# Shaping a nanobody against the epsilon subunit of a sodium-translocating ATPase

A site made of strands and loops poses a double chemical problem. Its methionine, isoleucine and phenylalanine side chains offer nonpolar surface to bury, but the backbone between them is polar and needs new hydrogen-bond partners wherever water is displaced. The target here, the epsilon subunit of a Na(+)-translocating ATPase from Clostridia, presents such a site to a nanobody (VHH).

Target sequence: MKKYHLRITTPAGNIFDGDAVRLSVRGVMGDLAIMAGHIPFVTALEDGEIKIYLSDIEIKKITCSGGVLTVSKDMVQVLASTASYSQDV

Starting nanobody: QLQLVESGGGLVQAGGSLRLSCTASGRAIAMGWFRQGPGKEREFVALILRFGDSTYYADSVKGRFTISRDNAKNTLYLQMNSLKSEDTAVYYCAADDVITTDPEDYKYWGKGTRVTVSS

Predicted structure:
């Protein structure tokens, strides 16, 4: 699976900064996934859980509020007011 | 399940125009067109996102093809102008809730509509 650079940032710093193969989020216009690609895109996120896929079986879960997702050619960024890792796998 | 039905393919002379349509049974974040020429792999043509006017085109069609959608009818369009023999292919409509131009990442596909561009 193709990897891309993902960064999740709060005012306190980066909570995630690394490679991912998929990011599943709840956008204000519906649930969506970000895969490697060249499509610029910006959306507000609903408060809740996002899933970072490091592989098809290795998933990190982060609960975010006040989030905005920005997708560019080489990097995907989530800027959030709050974010914390979930303990579930 | 999302079902996609393409229409509008046919035979057209080089330099001509053709408009493809794709009717969807539901909504998806991304809808796009891919094509497969004789003896070639399926390749990206154009993509549109459900909200905003976010569109993306393969370099080979930029300036000649226009993707659009009618959200009330759940219909995707591809206006193809200045057609060339190299545009001869089966054109497929694809949809999913993913932001990508890679055909391997799309789950839902139509059966395709054939476009033949003659000299």
């Amino acid at each position: 699976m193709k990897k891309y650079h993902l960064r999740i940032t709060t005012p306190a710093g980066n909570i995630f900064d690394g490679d991912a193969v998929r990011l599943s989020v709840r956008g204000v216009m519906g649930d969506l996934a970000i895969m490697a690609g060249h499509i610029p895109f910006v959306t507000a996120l609903e408060d809740g859980e996002i899933k970072i896929y490091l592989s098809d079986i290795e998933i990190k879960k982060i609960t975010c509020s006040g989030g905005v997702l920005t997708v560019s050619k080489d990097m995907v960024q989530v800027l959030a007011s709050t974010a914390s890792y979930s303990q579930d796998v | 399940q999302l079902q996609l039905v393409e229409s509008g393919g046919g035979l057209v002379q080089a330099g001509g125009s053709l408009r493809l349509s794709c009717t969807a049974s539901g909504r998806a974040i991304a809808m796009g067109w891919f094509r497969q020429g004789p003896g070639k792999e399926r390749e990206f043509v154009a993509l549109i996102l459900r909200f905003g006017d976010s569109t993306y085109y393969a370099d080979s069609v930029k300036g000649r093809f226009t993707i659009s959608r009618d959200n009330a009818k759940n219909t995707l369009y591809l206006q193809m102008n200045s057609l060339k023999s190299e545009d001869t292919a089966v054109y497929y409509c694809a949809a999913d809730d993913v932001i990508t131009t890679d055909p391997e990442d799309y789950k839902y596909w139509g059966k395709g509509t054939r476009v033949t561009v003659s000299s």

All structures and effects on binding come from a computational model of the interface, and none is measured. Numbering runs sequentially along each chain and follows no antibody scheme.

At the start, binder D97 and I99 in CDR3 form main-chain hydrogen bonds with target A33. The I99 side chain lies against target L32, I34 and I39, while binder V98 and D105 meet target M35. In and around CDR2, binder L47 and Y56 touch target I39, and binder L49 and F51 touch target F41. Target M29 meets binder F51 and is hydrogen-bonded through its backbone to binder R50. Each candidate is made from the best design so far, the parent, and compared with it.

## D102Y

D102Y, in CDR3, ranks better than the start and becomes the parent. The aspartate has no steady partner, whereas the tyrosine lies against target K2, A36 and G37. Binder T101 also gains a hydrogen bond to the backbone of target G37, though binder I99 loses touch with target L32. Alanine and glycine leave a loop's backbone accessible, and a flat ring is probably a good way to cover it.

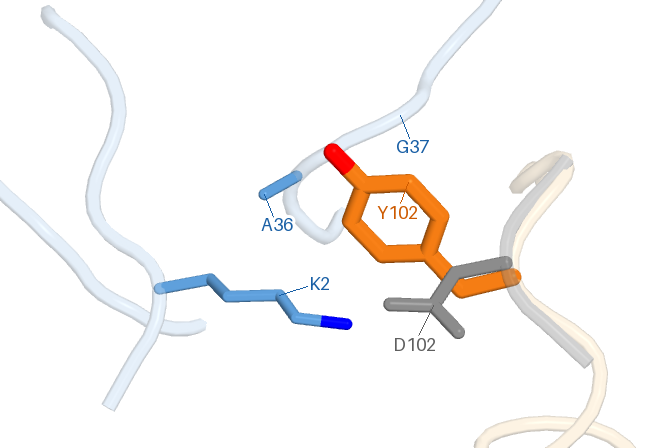
D102Y is shown with the old side chain in gray, the new one in orange, and target K2, A36 and G37 in blue. Only one of the repeated predictions is pictured each time, with dashes for its possible hydrogen bonds; only those that persist from model to model count as bonds in the text.

## L49R

L49R, in CDR2, is predicted to destabilize the complex severely and is discarded. The leucine rests on target I39 and F41, but the arginine candidate cannot be placed reliably, so there are no new contacts to read. The likely difficulty is fitting a long, charged side chain against nonpolar residues that cannot replace its water.

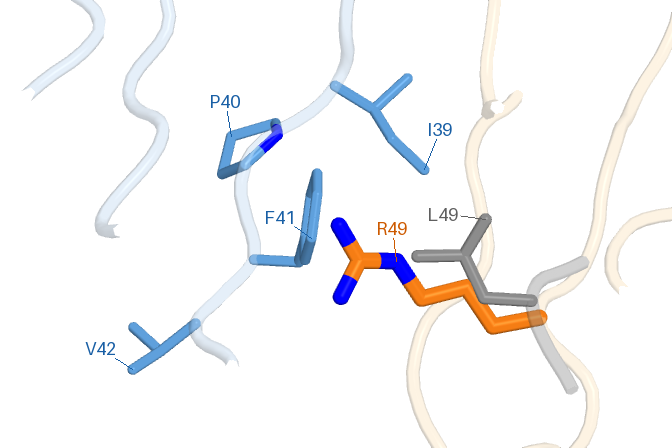
L49R is laid onto the parent's pose, beside target I39, P40, F41 and V42.

## V98Y

With V98Y in CDR3, the nanobody is predicted to bind more weakly, so valine stays. Valine touches target M35; tyrosine keeps that contact and reaches target R22 and A33, while binder F51 picks up target L32. These additions do not explain the loss, though the bulky ring may be awkward between the binder residues that pair with the target strand.

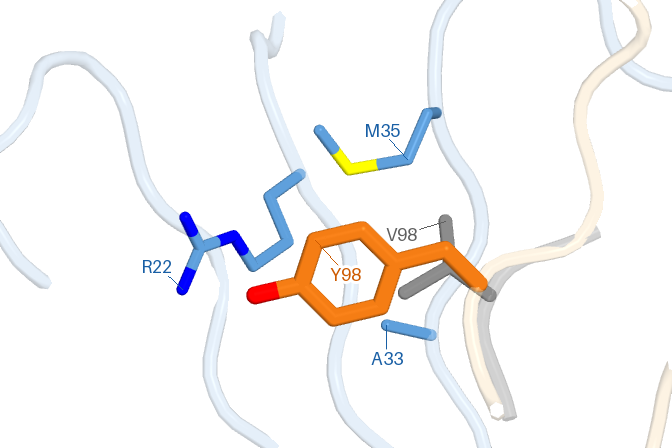
V98Y is shown with target R22, A33 and M35.

## E104Q

E104Q, further along CDR3, ranks about level with the parent and is not kept. The glutamate forms a salt bridge with target K2, while the neutral glutamine has no persistent contact. That bridge seems to contribute little overall, as is common when water competes for both charges.

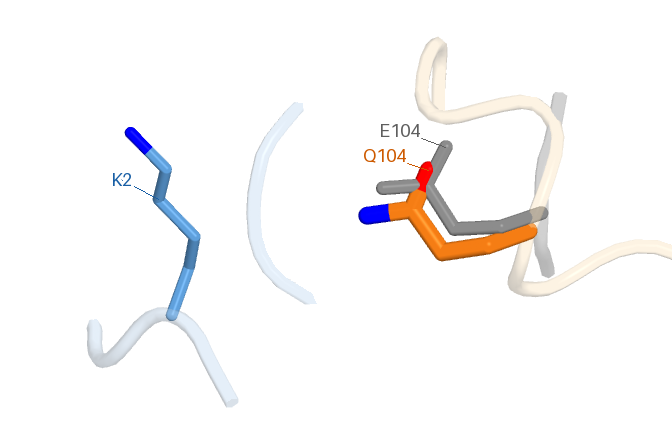
E104Q is shown near target K2.

## Y102H

Y102H leaves predicted binding essentially unchanged, and the parent keeps its tyrosine. Histidine gives up target K2 but still covers target A36 and G37, adding a hydrogen bond to the A36 backbone. Either the new bond offsets the lost contact, or what matters most is a modest ring over this loop.

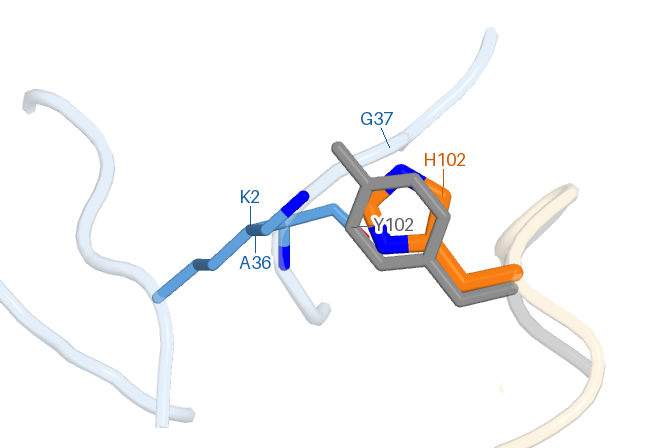
Y102H appears beside target K2, A36 and G37.

## F51I

The CDR2 mutation F51I is predicted to stabilize the complex and is carried forward. Isoleucine keeps the contacts of phenylalanine with target M29 and F41 and adds target T43. Meanwhile binder I99 regains target L32 and loses target I39. A smaller, branched side chain may settle more closely against these strands than a rigid ring can.

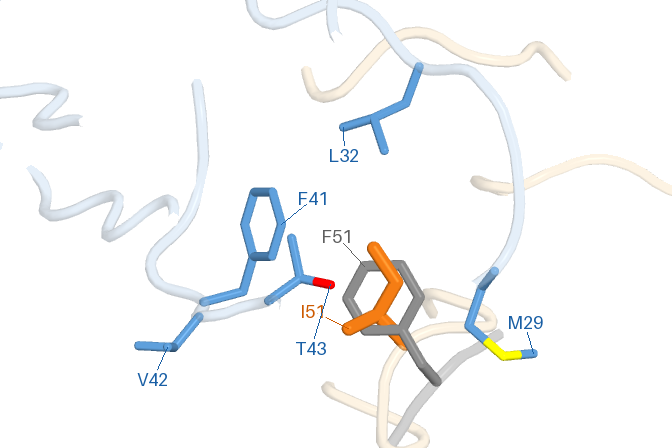
F51I is shown among target M29, L32, F41, V42 and T43.

## Y102W

Y102W ranks worse than the parent and is dropped. Tryptophan meets the same target residues as tyrosine, K2, A36 and G37, so the contacts give no reason for the difference. Since histidine is tolerated here, a single ring may be enough, with the fused pair adding bulk that finds no new partner.

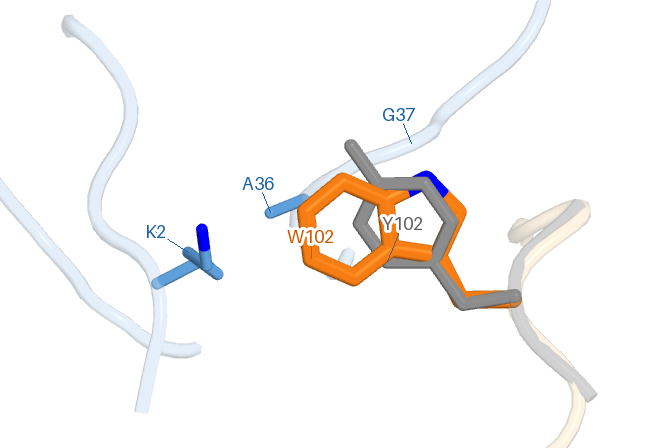
Y102W is drawn with target K2, A36 and G37.

## I99V/D105Y

The CDR3 pair I99V/D105Y is predicted to bind far more tightly, and both mutations enter the parent. V99 preserves the main-chain hydrogen bond to target A33 and the contacts with target I34 and F41, but no longer reaches target L32. Binder D105, which by now only grazes target M35 and A36, gives way to a tyrosine that lies against target M1 and M35 and hydrogen-bonds to the backbone of target K2.

Aromatic rings pair well with the polarizable side chain of methionine, which makes Y105 a plausible source of the gain. The mutations arrive together, however, so their shares cannot be separated.

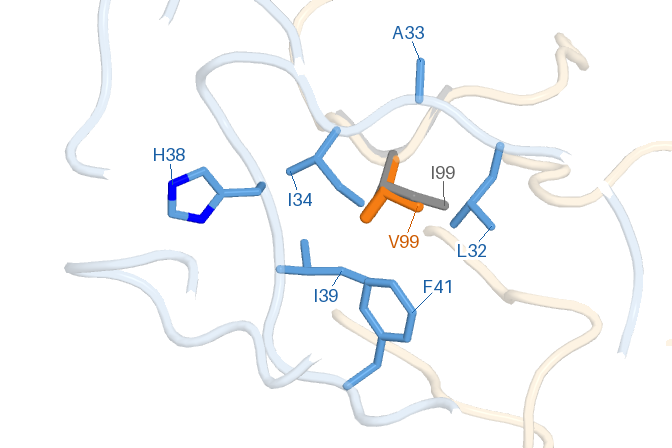
The I99V mutation is shown with target L32, A33, I34, H38, I39 and F41.

## D96G

D96G, near the start of CDR3, is predicted to destabilize the complex and is not adopted. Neither residue makes lasting contact with the target, so the interface offers no direct explanation. Glycine may loosen the loop just before the stretch that pairs with the target strand.

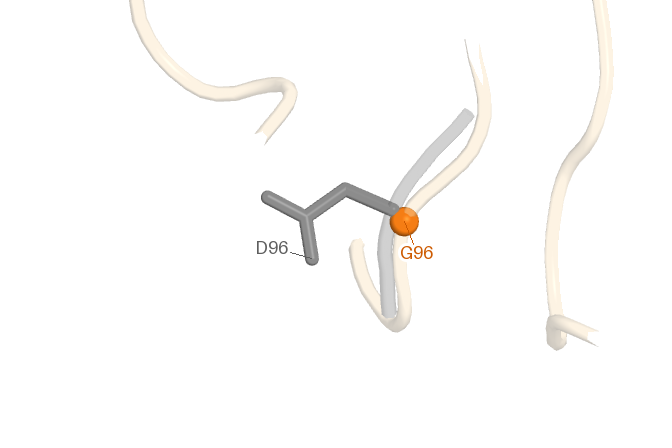
D96G is shown with no target residue close enough to be drawn.

## Y102D

The reversion Y102D ranks far worse, leaving the parent as it is. Aspartate forms a salt bridge with target K2 but no longer covers target A36 and G37. Elsewhere, binder Y56 and T100 gain hydrogen bonds to the backbones of target P40 and G37, respectively, and target I39 exchanges contact with binder L49 for binder V99. The new polar interactions apparently cannot make up for the ring, in keeping with the earlier gain from D102Y.

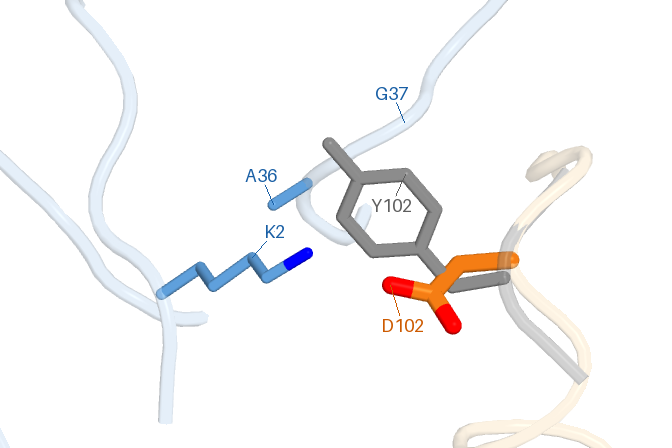
Y102D is shown next to target K2, A36 and G37.

## V99G

The V99G candidate is predicted to bind much more weakly and is rejected. Valine touches target I34 and F41 while its backbone pairs with target A33; glycine loses all of this and bonds instead to target H38 and I39. Binder I51 also parts from target F41 and T43, and a hydrogen bond to the target G37 backbone passes from binder T101 to T100. The spread of these changes suggests that a nonpolar side chain at 99 holds CDR3 in register and helps seat CDR2.

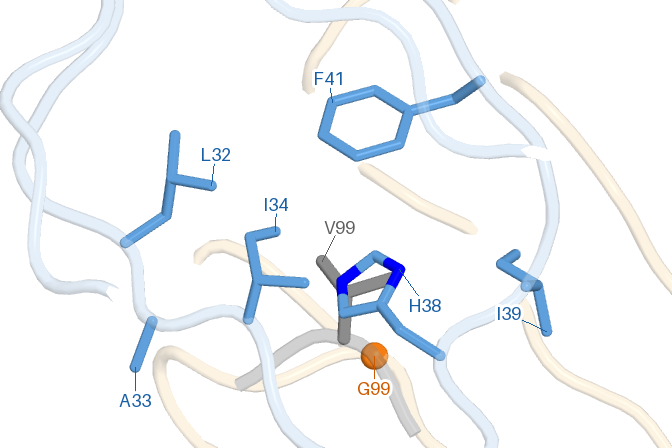
V99G appears among target L32, A33, I34, H38, I39 and F41.

## Y105F

Y105F is predicted to destabilize the complex, so tyrosine is retained. Phenylalanine still meets target M35, but both the hydrogen bond to the target K2 backbone and the contact with target M1 disappear. The side chains differ only by a hydroxyl, which probably ties the ring to the target's N-terminus.

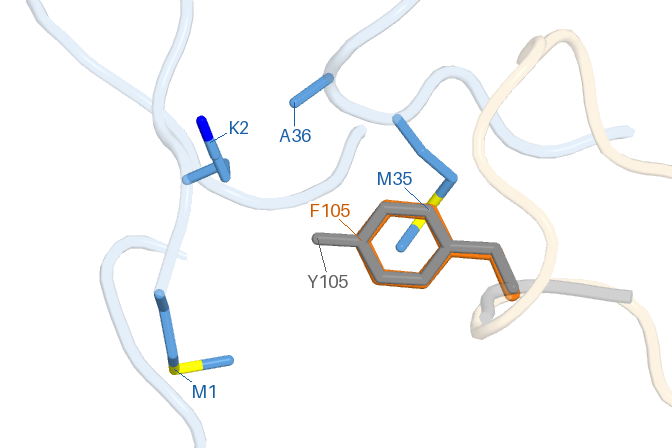
Y105F is shown with target M1, K2, M35 and A36.

## V98A

V98A ranks worse and goes no further. Where valine sits against target M35, alanine only brushes that residue and target A33. With tyrosine also unfavorable, this position seems to prefer a medium-sized side chain, long enough to reach the methionine yet still compact.

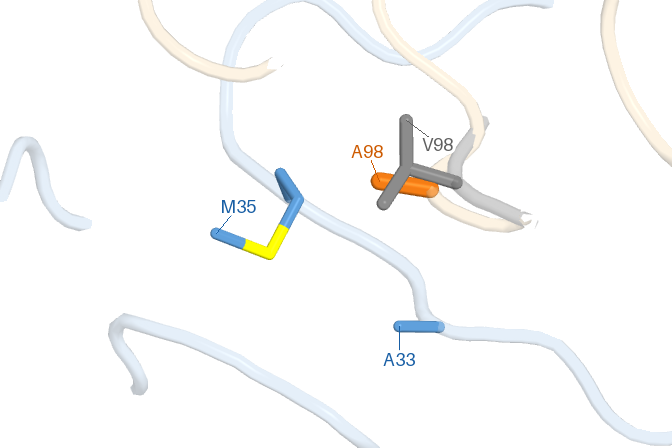
V98A is drawn beside target A33 and M35.

## S54Y

S54Y, in CDR2, makes no appreciable difference to the ranking, and serine remains. Serine scarcely reaches target P40 and F41, whereas tyrosine rests on F41 and hydrogen-bonds to the backbone of target V42. Why this brings no gain is unclear, though the cost of ordering and desolvating the larger side chain could cancel the benefit.

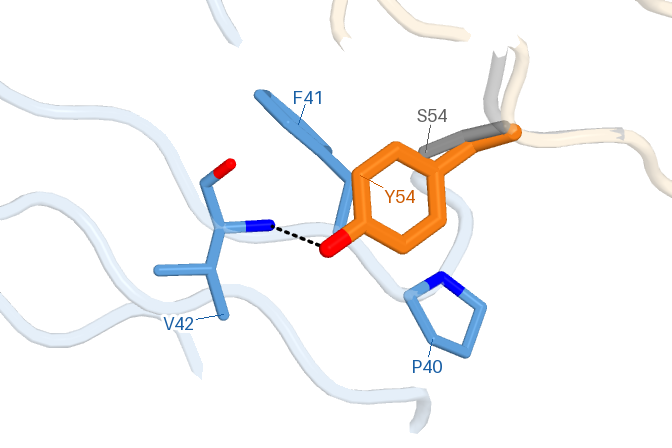
S54Y is shown near target P40, F41 and V42.

## I51V

I51V is predicted to bind about as tightly as the parent, which keeps isoleucine. Both side chains contact target M29, F41 and T43. The extra carbon of isoleucine looks dispensable, supporting the idea that a compact, branched shape is what suits this patch.

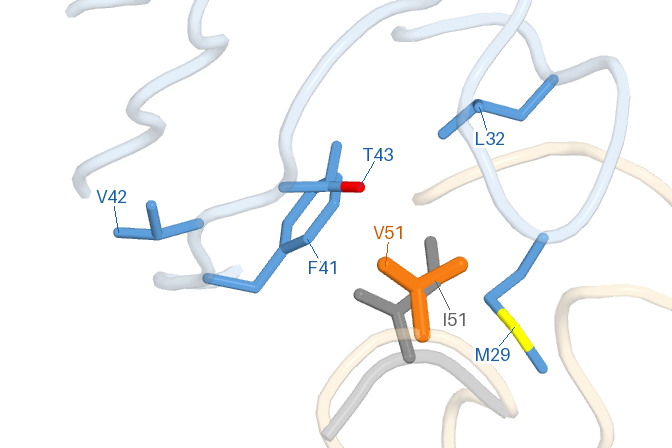
I51V appears with target M29, L32, F41, V42 and T43.

## V98G/T101I

Together, V98G/T101I in CDR3 are predicted to destabilize the complex, and neither is kept. Glycine at 98 retains only glancing contact with target M35, along with a light touch on target A33. Isoleucine at 101 keeps the main-chain bond to target G37 but replaces threonine's additional hydrogen bond with nonpolar contact. Either change could be costly: V98A points to a penalty for trimming 98, while T101I is not tested alone.

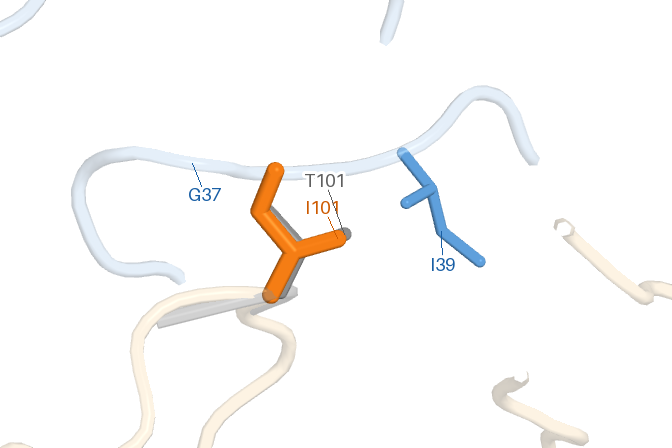
The T101I mutation is shown beside target G37 and I39.

## Y102D/Y105D

Restoring both aspartates with Y102D/Y105D ranks far worse, and the tyrosines stay. Binder D102 trades the ring's coverage of the target loop for a salt bridge with target K2. Binder D105 touches target M35 but loses target M1 and the bond to the K2 backbone, while binder V99 gains target I39. Small charged groups are probably poor substitutes for rings here, but Y102D alone already causes a large drop, so the share of Y105D is unknown.

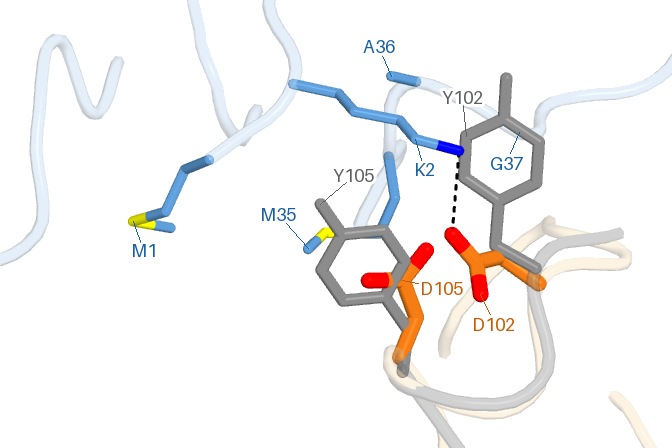
Y102D/Y105D is shown with target M1, K2, M35, A36 and G37.

## Y105Q

With Y105Q the nanobody is predicted to bind far more weakly, and the parent stands. Like phenylalanine, glutamine keeps target M35 and loses target M1 and the hydrogen bond to the target K2 backbone. Its larger penalty suggests that the ring has value of its own, offering methionine a broad face that a flexible amide lacks.

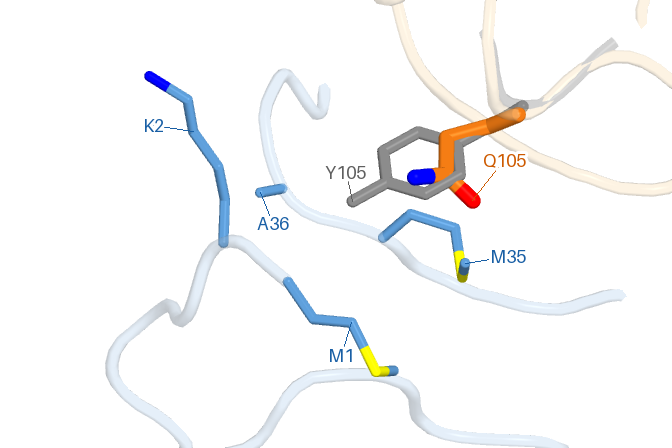
Y105Q is drawn with target M1, K2, M35 and A36.

## The final design

The best design carries F51I/I99V/D102Y/D105Y. It ranks far better than the start, and its interface is predicted with confidence.

Final nanobody: QLQLVESGGGLVQAGGSLRLSCTASGRAIAMGWFRQGPGKEREFVALILRIGDSTYYADSVKGRFTISRDNAKNTLYLQMNSLKSEDTAVYYCAADDVVTTYPEYYKYWGKGTRVTVSS

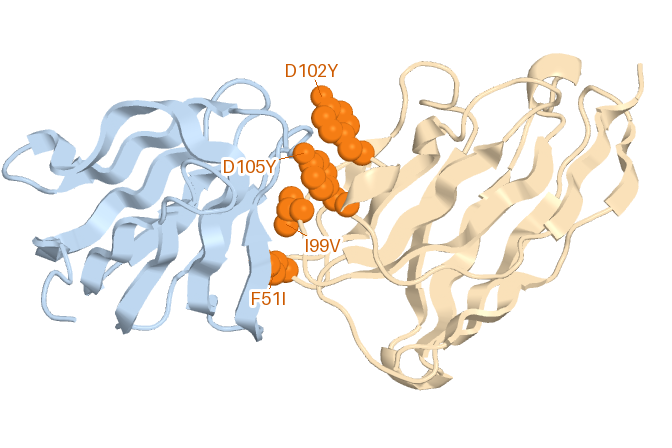
The whole final complex is shown with the target in pale blue, the binder in pale orange, and the side chains that differ from the start as orange spheres.

## What this target wants from a binder

The predictions favor a CDR3 that hydrogen-bonds to the target's backbone and covers the nonpolar surface alongside it. Binder D97 and V99 pair with target A33, and binder T100 and T101 bond to target A36 and G37. Position 99 is best served by a branched hydrophobic residue against target I34 and F41, and position 98 by valine against target M35.

Binder position 102 favors a single ring, tyrosine or histidine, over target A36 and G37. Position 105 favors tyrosine, whose ring and hydroxyl both appear to count near target M1, K2 and M35. On the CDR2 side, binder L47, L49 and Y56 cover target I39, with L49 also meeting target F41, and position 51 prefers isoleucine or valine against target M29, F41 and T43.

The predictions argue against arginine at binder position 49, aspartate or tryptophan at 102, phenylalanine or glutamine at 105, tyrosine or alanine at 98, and glycine at 96 or 99. They give little reward for salt bridges to target K2 or for the extra contacts of tyrosine at binder 54. What they favor is a side chain matched in size and shape to its patch, with the backbone pairing left intact.